# Fitting a minibinder to a DUF4406 domain-containing protein

This site on the DUF4406 domain-containing protein from a Chloroflexota bacterium poses a problem of mixed chemistry. Its largely helical surface sets glycine and alanine among bulky aliphatic and aromatic side chains, with acidic groups nearby. A binder has to follow that uneven surface while accommodating its charges. All structures and changes in binding described here come from computation, not measurement.

Target sequence: MKRVYLATPITSVPETQRQTIVRWCHWYIQNALADKDVFCPAIEYDTRWANGPAQTEDDLIAIRDRSWAKLDSSDELHVLHPDLSTNAAIEFGYAMGLNLEKVVVIAFAEWLKGTLKNYRLRLLMHKSTVEFKSHSLAELGLVSTNH

Starting binder, 69 residues: SEEEKLEAFAEKAFSMTLEELEELFEKWRRENPDDPDLWDYLVIFGFAYGYFRVRRRRRRRRRRRRRRR

Co-folded model of the target and the binder:
């Protein structure tokens, strides 16, 4: 069974966007990663990732170290909107440096406007194994009137 | 050009130890907090770190059988 790290923005986005991301994560695991062993920080950790104060450099290093331990043992990284999270951007780079067998970058169609400008560096990394996907939240039925 | 600058940074990162990489990144971040290319440097930092983890493990096993010069 392949092991997948599913990386997303968590504390770097407004609460409504984080809730949308968590709902998408559940859908993606069930529908795209159903046959895989998935670690997803957005689901694994409490919705209280953000403790109110801005994160320090030490906090970011600790999060990085925990994430890198999981990535070290992963076969694939799937990362949503690495343009919206410092940690997601680093995790994207780390997975490419580890030469994981698959790296997938995902963007929501409704959130696309900043995303593509941040991926030009993959050409400098010379990785042809990076896949890109776009998902429409509206088409997936993940935009809820109850939230 | 911007691409040449980023490529030079990546080349330099591959010549450094992990401690040197962390120091370079933290110094750069403090000096350039509003740089629009911040995310590009974050990606390069992550890449260099992962690349060295894989290479260091492989080279240590091979070098146990030979003396380094």
């Amino acid at each position: 069974m392949k092991r997948v790290y599913l990386a997303t923005p968590i504390t770097s986005v407004p609460e409504t966007q984080r809730q949308t991301i968590v709902r998408w994560c559940h859908w993606y695991i069930q529908n795209a990663l159903a046959d895989k062993d998935v670690f997803c920080p957005a689901i694994e950790y409490d919705t209280r990732w953000a403790n109110g104060p801005a994160q320090t450099e030490d906090d970011l290093i600790a999060i990085r170290d925990r994430s890198w331990a999981k990535l070290d043992s992963s076969d694939e990284l799937h990362v949503l909107h690495p343009d919206l999270s410092t940690n997601a951007a680093i995790e994207f780079g780390y997975a490419m440096g580890l030469n994981l067998e698959k790296v997938v970058v995902i963007a929501f169609a409704e959130w696309l406007k900043g995303t593509l400008k941040n991926y030009r560096l993959r050409l400098l990394m010379h990785k042809s194994t990076v896949e890109f996907k776009s998902h429409s939240l509206a088409e997936l039925g993940l935009v809820s009137t109850n939230h | 050009s911007e691409e040449e600058k980023l490529e030079a940074f990546a080349e330099k990162a591959f010549s450094m130890t992990l401690e040197e990489l962390e120091e370079l990144f933290e110094k750069w971040r403090r000096e350039n907090p509003d740089d629009p290319d911040l995310w590009d440097y974050l990606v390069i930092f992550g890449f260099a770190y992962g690349y060295f983890r894989v290479r260091r493990r492989r080279r240590r096993r091979r070098r146990r059988r030979r003396r380094r010069r």

Each round applies substitutions to the incumbent, the best design so far, and is judged against it.

## Round 1: W39->L/Y49->F/Y51->K

In binder helix 3, W39 rests on target A89, Y49 lies against target W68 and Y94, and Y51 grazes target G97 and L98. Predicted affinity rises, and all three substitutions carry forward.

The pose shifts. L39 meets target D83, T86 and A89, F49 keeps its aromatic partners, and K51 touches target G97. Binder R57 gains a hydrogen bond to the target D72 backbone. No substitution can be credited individually.

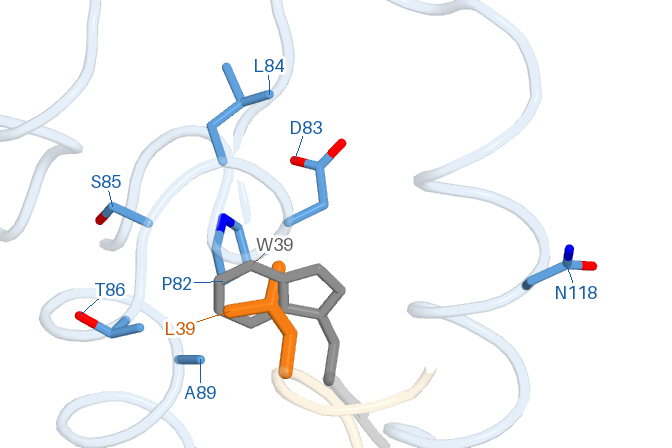
W39->L near target D83, T86 and A89, with the old side chain gray, the new one orange and target residues blue. Throughout, dashed lines are the polar contacts of just the one model drawn; a bond that most other predictions lack is treated as absent in the text.

## Round 2: L42->M

Binder L42, in helix 3, sits against target T86 and I90. With methionine, predicted affinity rises sharply, making this the incumbent.

M42 has the same partners, so its flexible, unbranched chain probably fits them better. Binder E3 and L38 also pick up target Y119 and T86, respectively, while L39 leaves target A89.

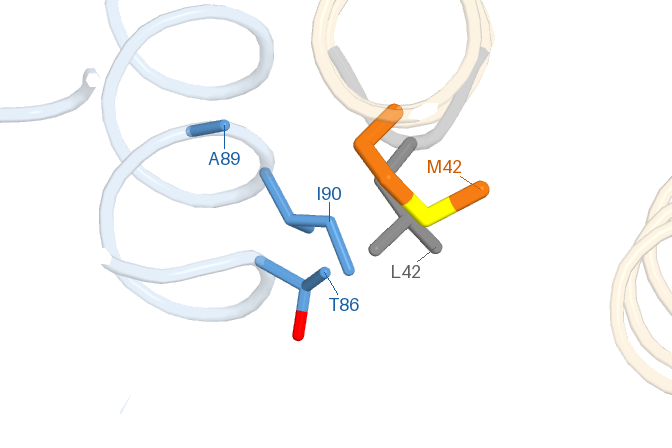
L42->M beside target T86, A89 and I90.

## Round 3: E3->K/F49->Y/G50->D

Binder E3, in helix 1, touches target Y119, F49 meets target W68 and Y94, and G50 skims target Y94, G97 and L98. Predicted affinity falls steeply, and the incumbent stands.

The variant cannot be placed reliably on the target. Aspartate pressed into a largely nonpolar patch is a plausible cause, but its effect is not isolated.

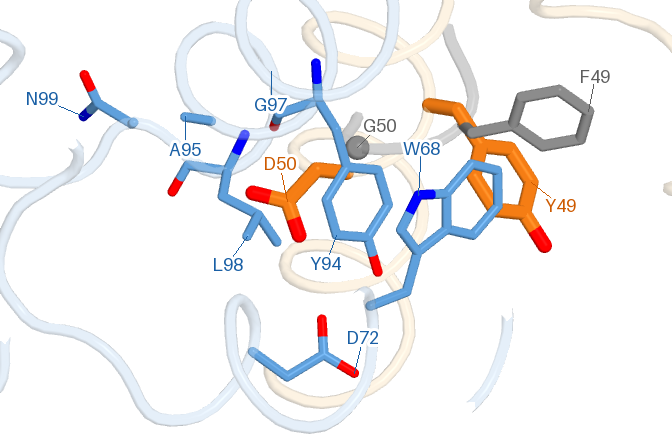
G50->D and F49->Y laid onto the incumbent's pose, near target W68, Y94, G97 and L98.

## Round 4: L39->W/M42->L/F47->Y

Binder L39 contacts target D83 and T86, and M42 contacts target T86 and I90. F47, also in helix 3, covers target G93, M96, G97 and M125, with a backbone hydrogen bond to G93. The result is a large fall in predicted affinity.

W39 spreads onto target S85, A89 and T115, L42 adds target A89, and Y47 loses target M125. Undoing round 2 could explain much of the fall, despite the added contacts.

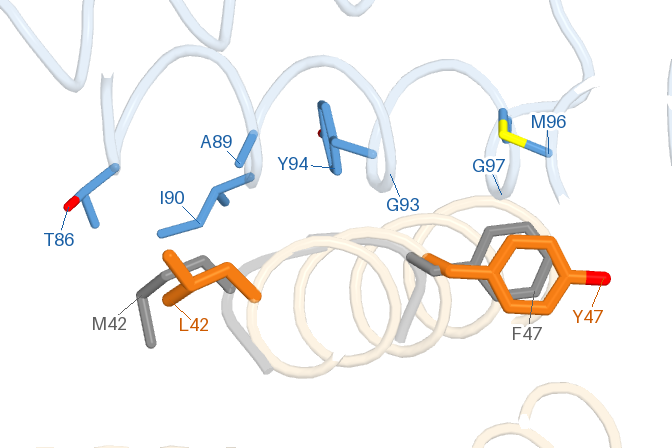
F47->Y and M42->L along target T86, I90, G93 and M96.

## Round 5: L39->Y

Binder L39, against target D83 and T86, now changes alone. Predicted affinity holds about level, so leucine stays.

Y39 additionally reaches target loop residues L84 and S85. A ring apparently fits here without offering an advantage.

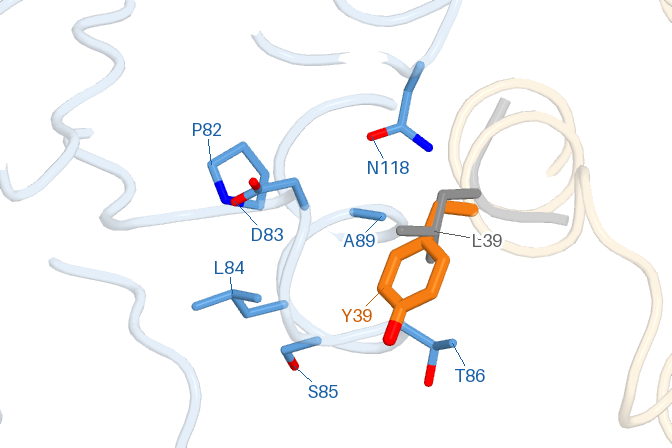
L39->Y beside target D83, L84, S85 and T86.

## Round 6: F25->L/L38->I/V54->L

Binder F25 reaches from helix 2 to target I90, while L38 and V54 in helix 3 touch target T86 and L98, respectively. Predicted affinity falls.

I38 and L54 retain those partners, but L25 has no lasting target contact. Uncovering target I90 may be the cost, though the other substitutions could contribute.

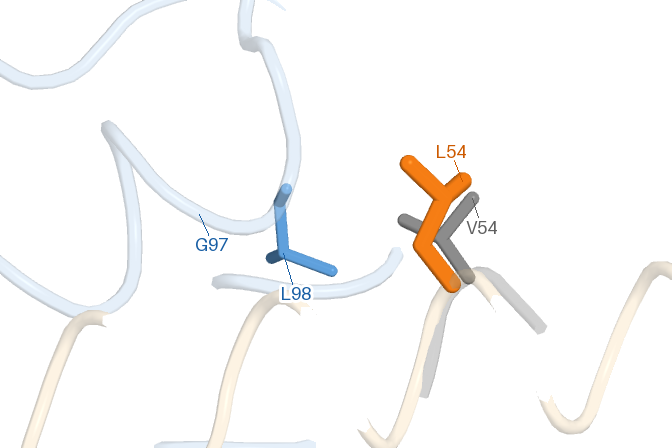
V54->L next to target G97 and L98.

## Round 7: E3->W/L39->F/D40->Y

Binder E3 touches target Y119, and L39 touches target D83 and T86. D40, in helix 3, lies against target Y119 and R120, forming a salt bridge with that arginine and a hydrogen bond to its backbone. Together, the substitutions bring a fall in predicted affinity.

W3 moves to target L124 and K127, F39 adds target L84, S85 and A89, and Y40 meets only target L124. Since position 39 tolerates tyrosine, losing the aspartate's polar bonds seems a likelier cause than F39.

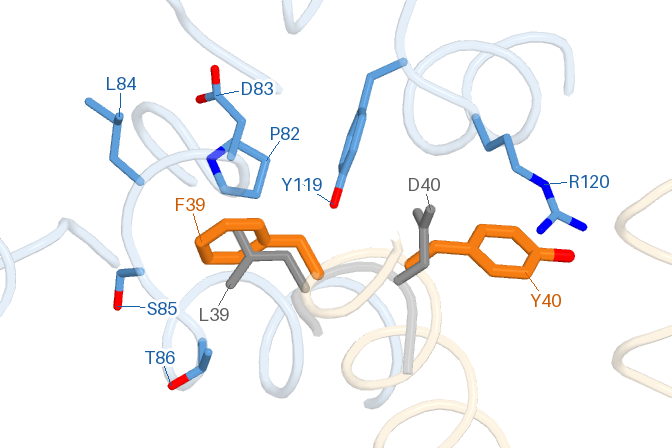
L39->F and D40->Y near target D83, T86, Y119 and R120.

## Round 8: E2->L

Binder E2, in helix 1, has no persistent target partner. Predicted affinity is essentially unchanged, and the incumbent remains.

L2 finds no partner either, which suggests that this position lies outside the interface.

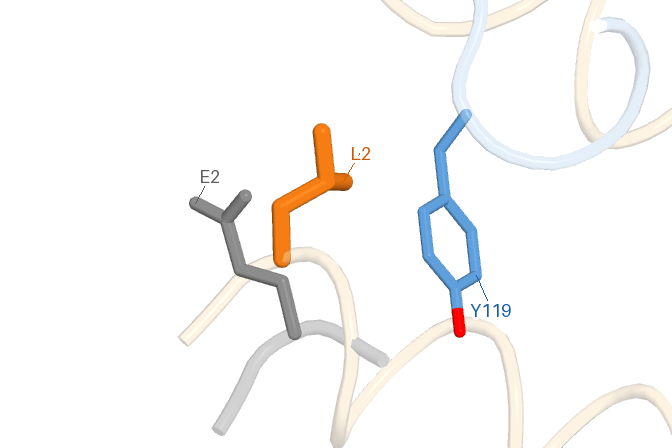
E2->L with target Y119.

## Round 9: E26->N

Binder E26, in helix 2, sits near the similarly charged target E57. Asparagine leaves predicted affinity about where it was and is not kept.

N26 makes no stable contact. Any repulsion it removes is probably weak, perhaps screened by water.

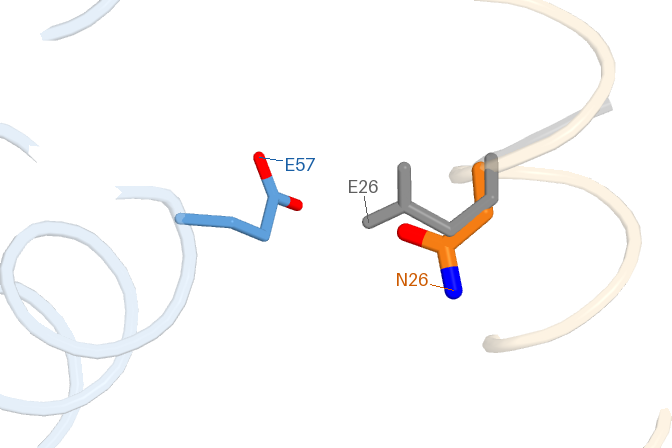
E26->N with target E57.

## Round 10: R57->Q

Binder R57, in helix 3, hydrogen-bonds to the backbone of target D72. There is no appreciable change in predicted affinity, so arginine stays.

Q57 gives up that bond, which therefore appears to contribute little.

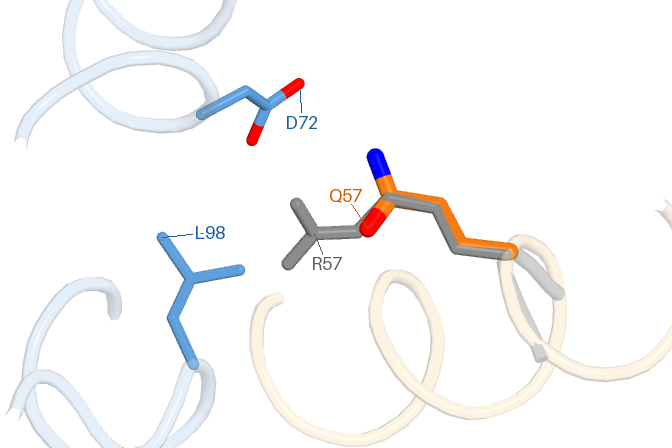
R57->Q near target D72 and L98.

## Round 11: M42->A

Binder M42 lies across target T86 and I90. When it is shortened to alanine, predicted affinity falls sharply.

A42 still touches both, but binder E3 loses target Y119, and R53 stops packing against target D72 and L98. With leucine also far behind, the site seems to reward methionine's combination of reach and flexibility.

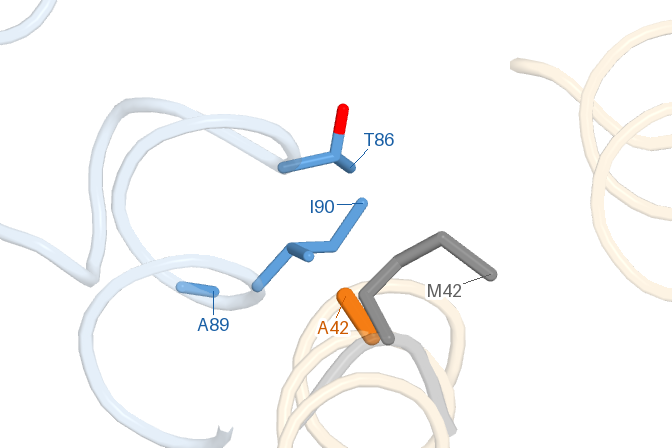
M42->A beside target T86, A89 and I90.

## Round 12: F25->V/F47->M/R57->N

Binder F25 touches target I90, F47 covers target G93, M96, G97 and M125, and R57 bonds to the target D72 backbone. Predicted affinity falls a long way.

V25 only brushes target I90, M47 retains just target G93, and N57 disengages. Because round 10 sheds the arginine's bond harmlessly, the lost aromatic packing is the likelier cause.

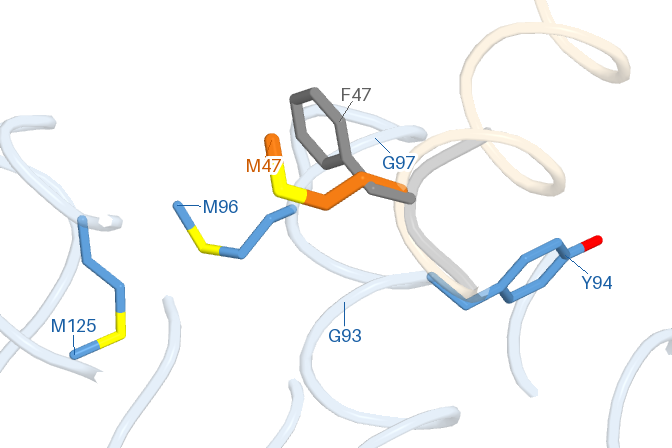
F47->M over target G93, M96, G97 and M125.

## Round 13: I44->N

Binder I44, in helix 3, makes no sustained target contact. Predicted affinity falls heavily.

N44 makes none either, so direct contacts do not explain the result. The pose shifts, and binder L38 and L39 leave target T86. Isoleucine may support the binder's own hydrophobic core, which polar asparagine would unsettle.

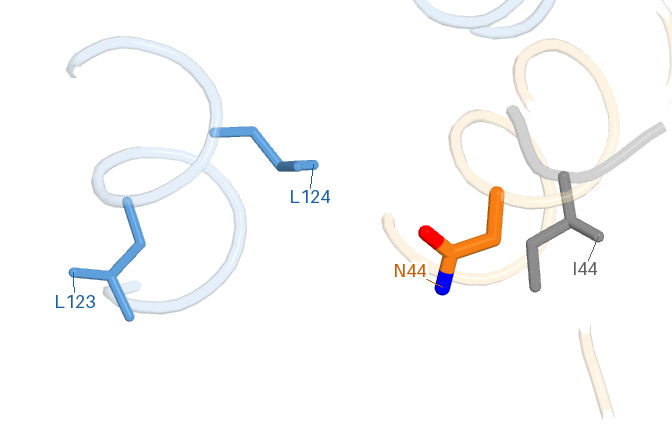
I44->N with target L123 and L124.

## Round 14: F49->E

Binder F49 nestles against target W68 and Y94. Glutamate produces a large fall in predicted affinity.

E49 keeps target Y94 but loses W68. A carboxylate probably covers these rings poorly and is costly to withdraw from water.

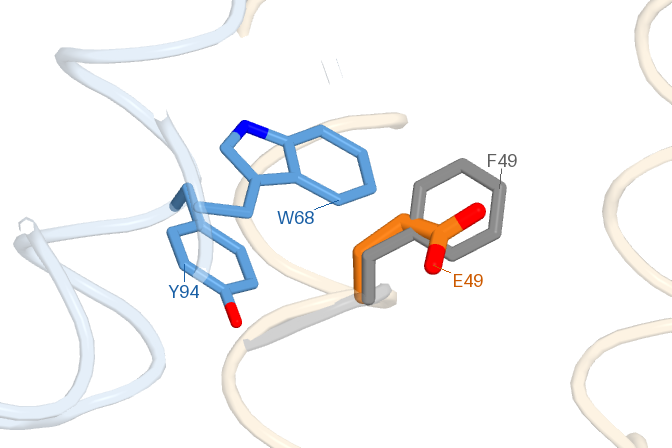
F49->E beside target W68 and Y94.

## Round 15: D37->G/V43->T/F47->Y

Binder D37, in a loop, has no regular target partner. In helix 3, V43 contacts target A89, F92 and R120, and F47 covers target G93, M96, G97 and M125. Predicted affinity falls, and the incumbent stays.

T43 hydrogen-bonds to target N118 and the A89 backbone, while Y47 bonds to target K127 and loses M125. The new bonds may not repay the cost of burying hydroxyls, and glycine may loosen the loop.

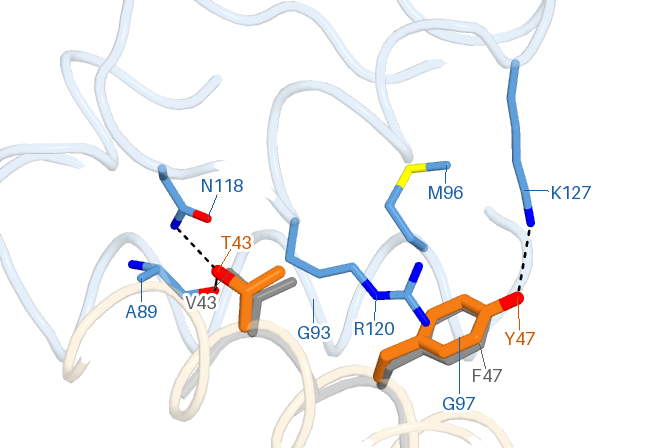
F47->Y and V43->T among target A89, G93, N118 and K127.

## Round 16: G50->A

Binder G50, in helix 3, scarcely reaches target Y94, G97 and L98. Predicted affinity rises, and the variant becomes the incumbent.

A50 settles against those residues. Its methyl group probably fills a small gap and may steady the helix. Binder R56 gains target W68 and Y94, while losses include binder R53's salt bridge to target D72 and V54's contact with target L98.

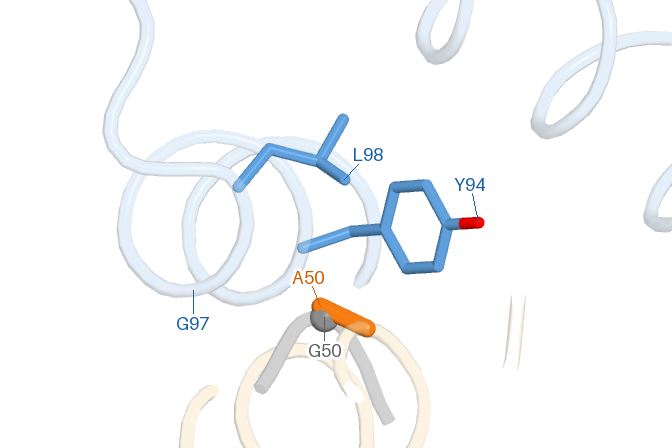
G50->A facing target Y94, G97 and L98.

## The final design: W39->L/L42->M/Y49->F/G50->A/Y51->K

The best design overall comes from round 16. Its predicted affinity is far above that of the start, and its interface is modelled with confidence.

Final sequence: SEEEKLEAFAEKAFSMTLEELEELFEKWRRENPDDPDLLDYMVIFGFAFAKFRVRRRRRRRRRRRRRRR

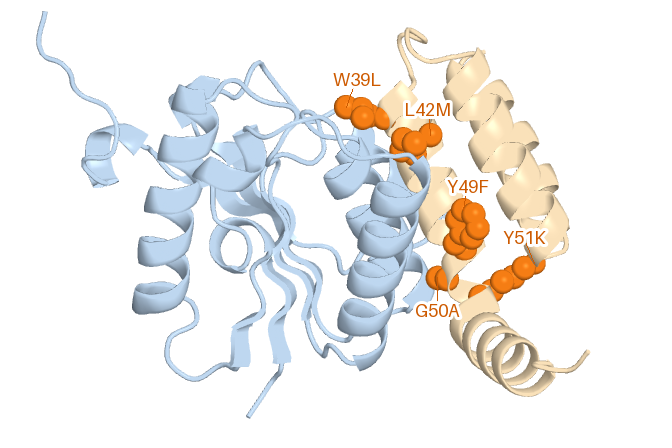
The final complex, with the target pale blue, the binder pale orange and side chains that differ from the start as orange spheres.

## What this target wants

The predictions favor a nonpolar face on binder helix 3. Single substitutions support methionine at 42 against target T86 and I90, phenylalanine at 49 against target W68 and Y94, and alanine at 50 against target Y94, G97 and L98. They also favor keeping hydrophobic I44 in the binder.

Less directly, combined substitutions favor retaining binder F25 on target I90, V43 on target A89 and F92, F47 over target G93 and G97, and aspartate at 40. Binder R57 and R60 finish in salt bridges with target D72 and D65, respectively, although the value of those bridges is untested.

Binder positions 2, 26, 39 and 57 tolerate the single substitutions tried. The predictions argue against leucine or alanine at 42, asparagine at 44 and glutamate at 49, and more tentatively against aspartate at 50 or hydroxyls at 43 and 47.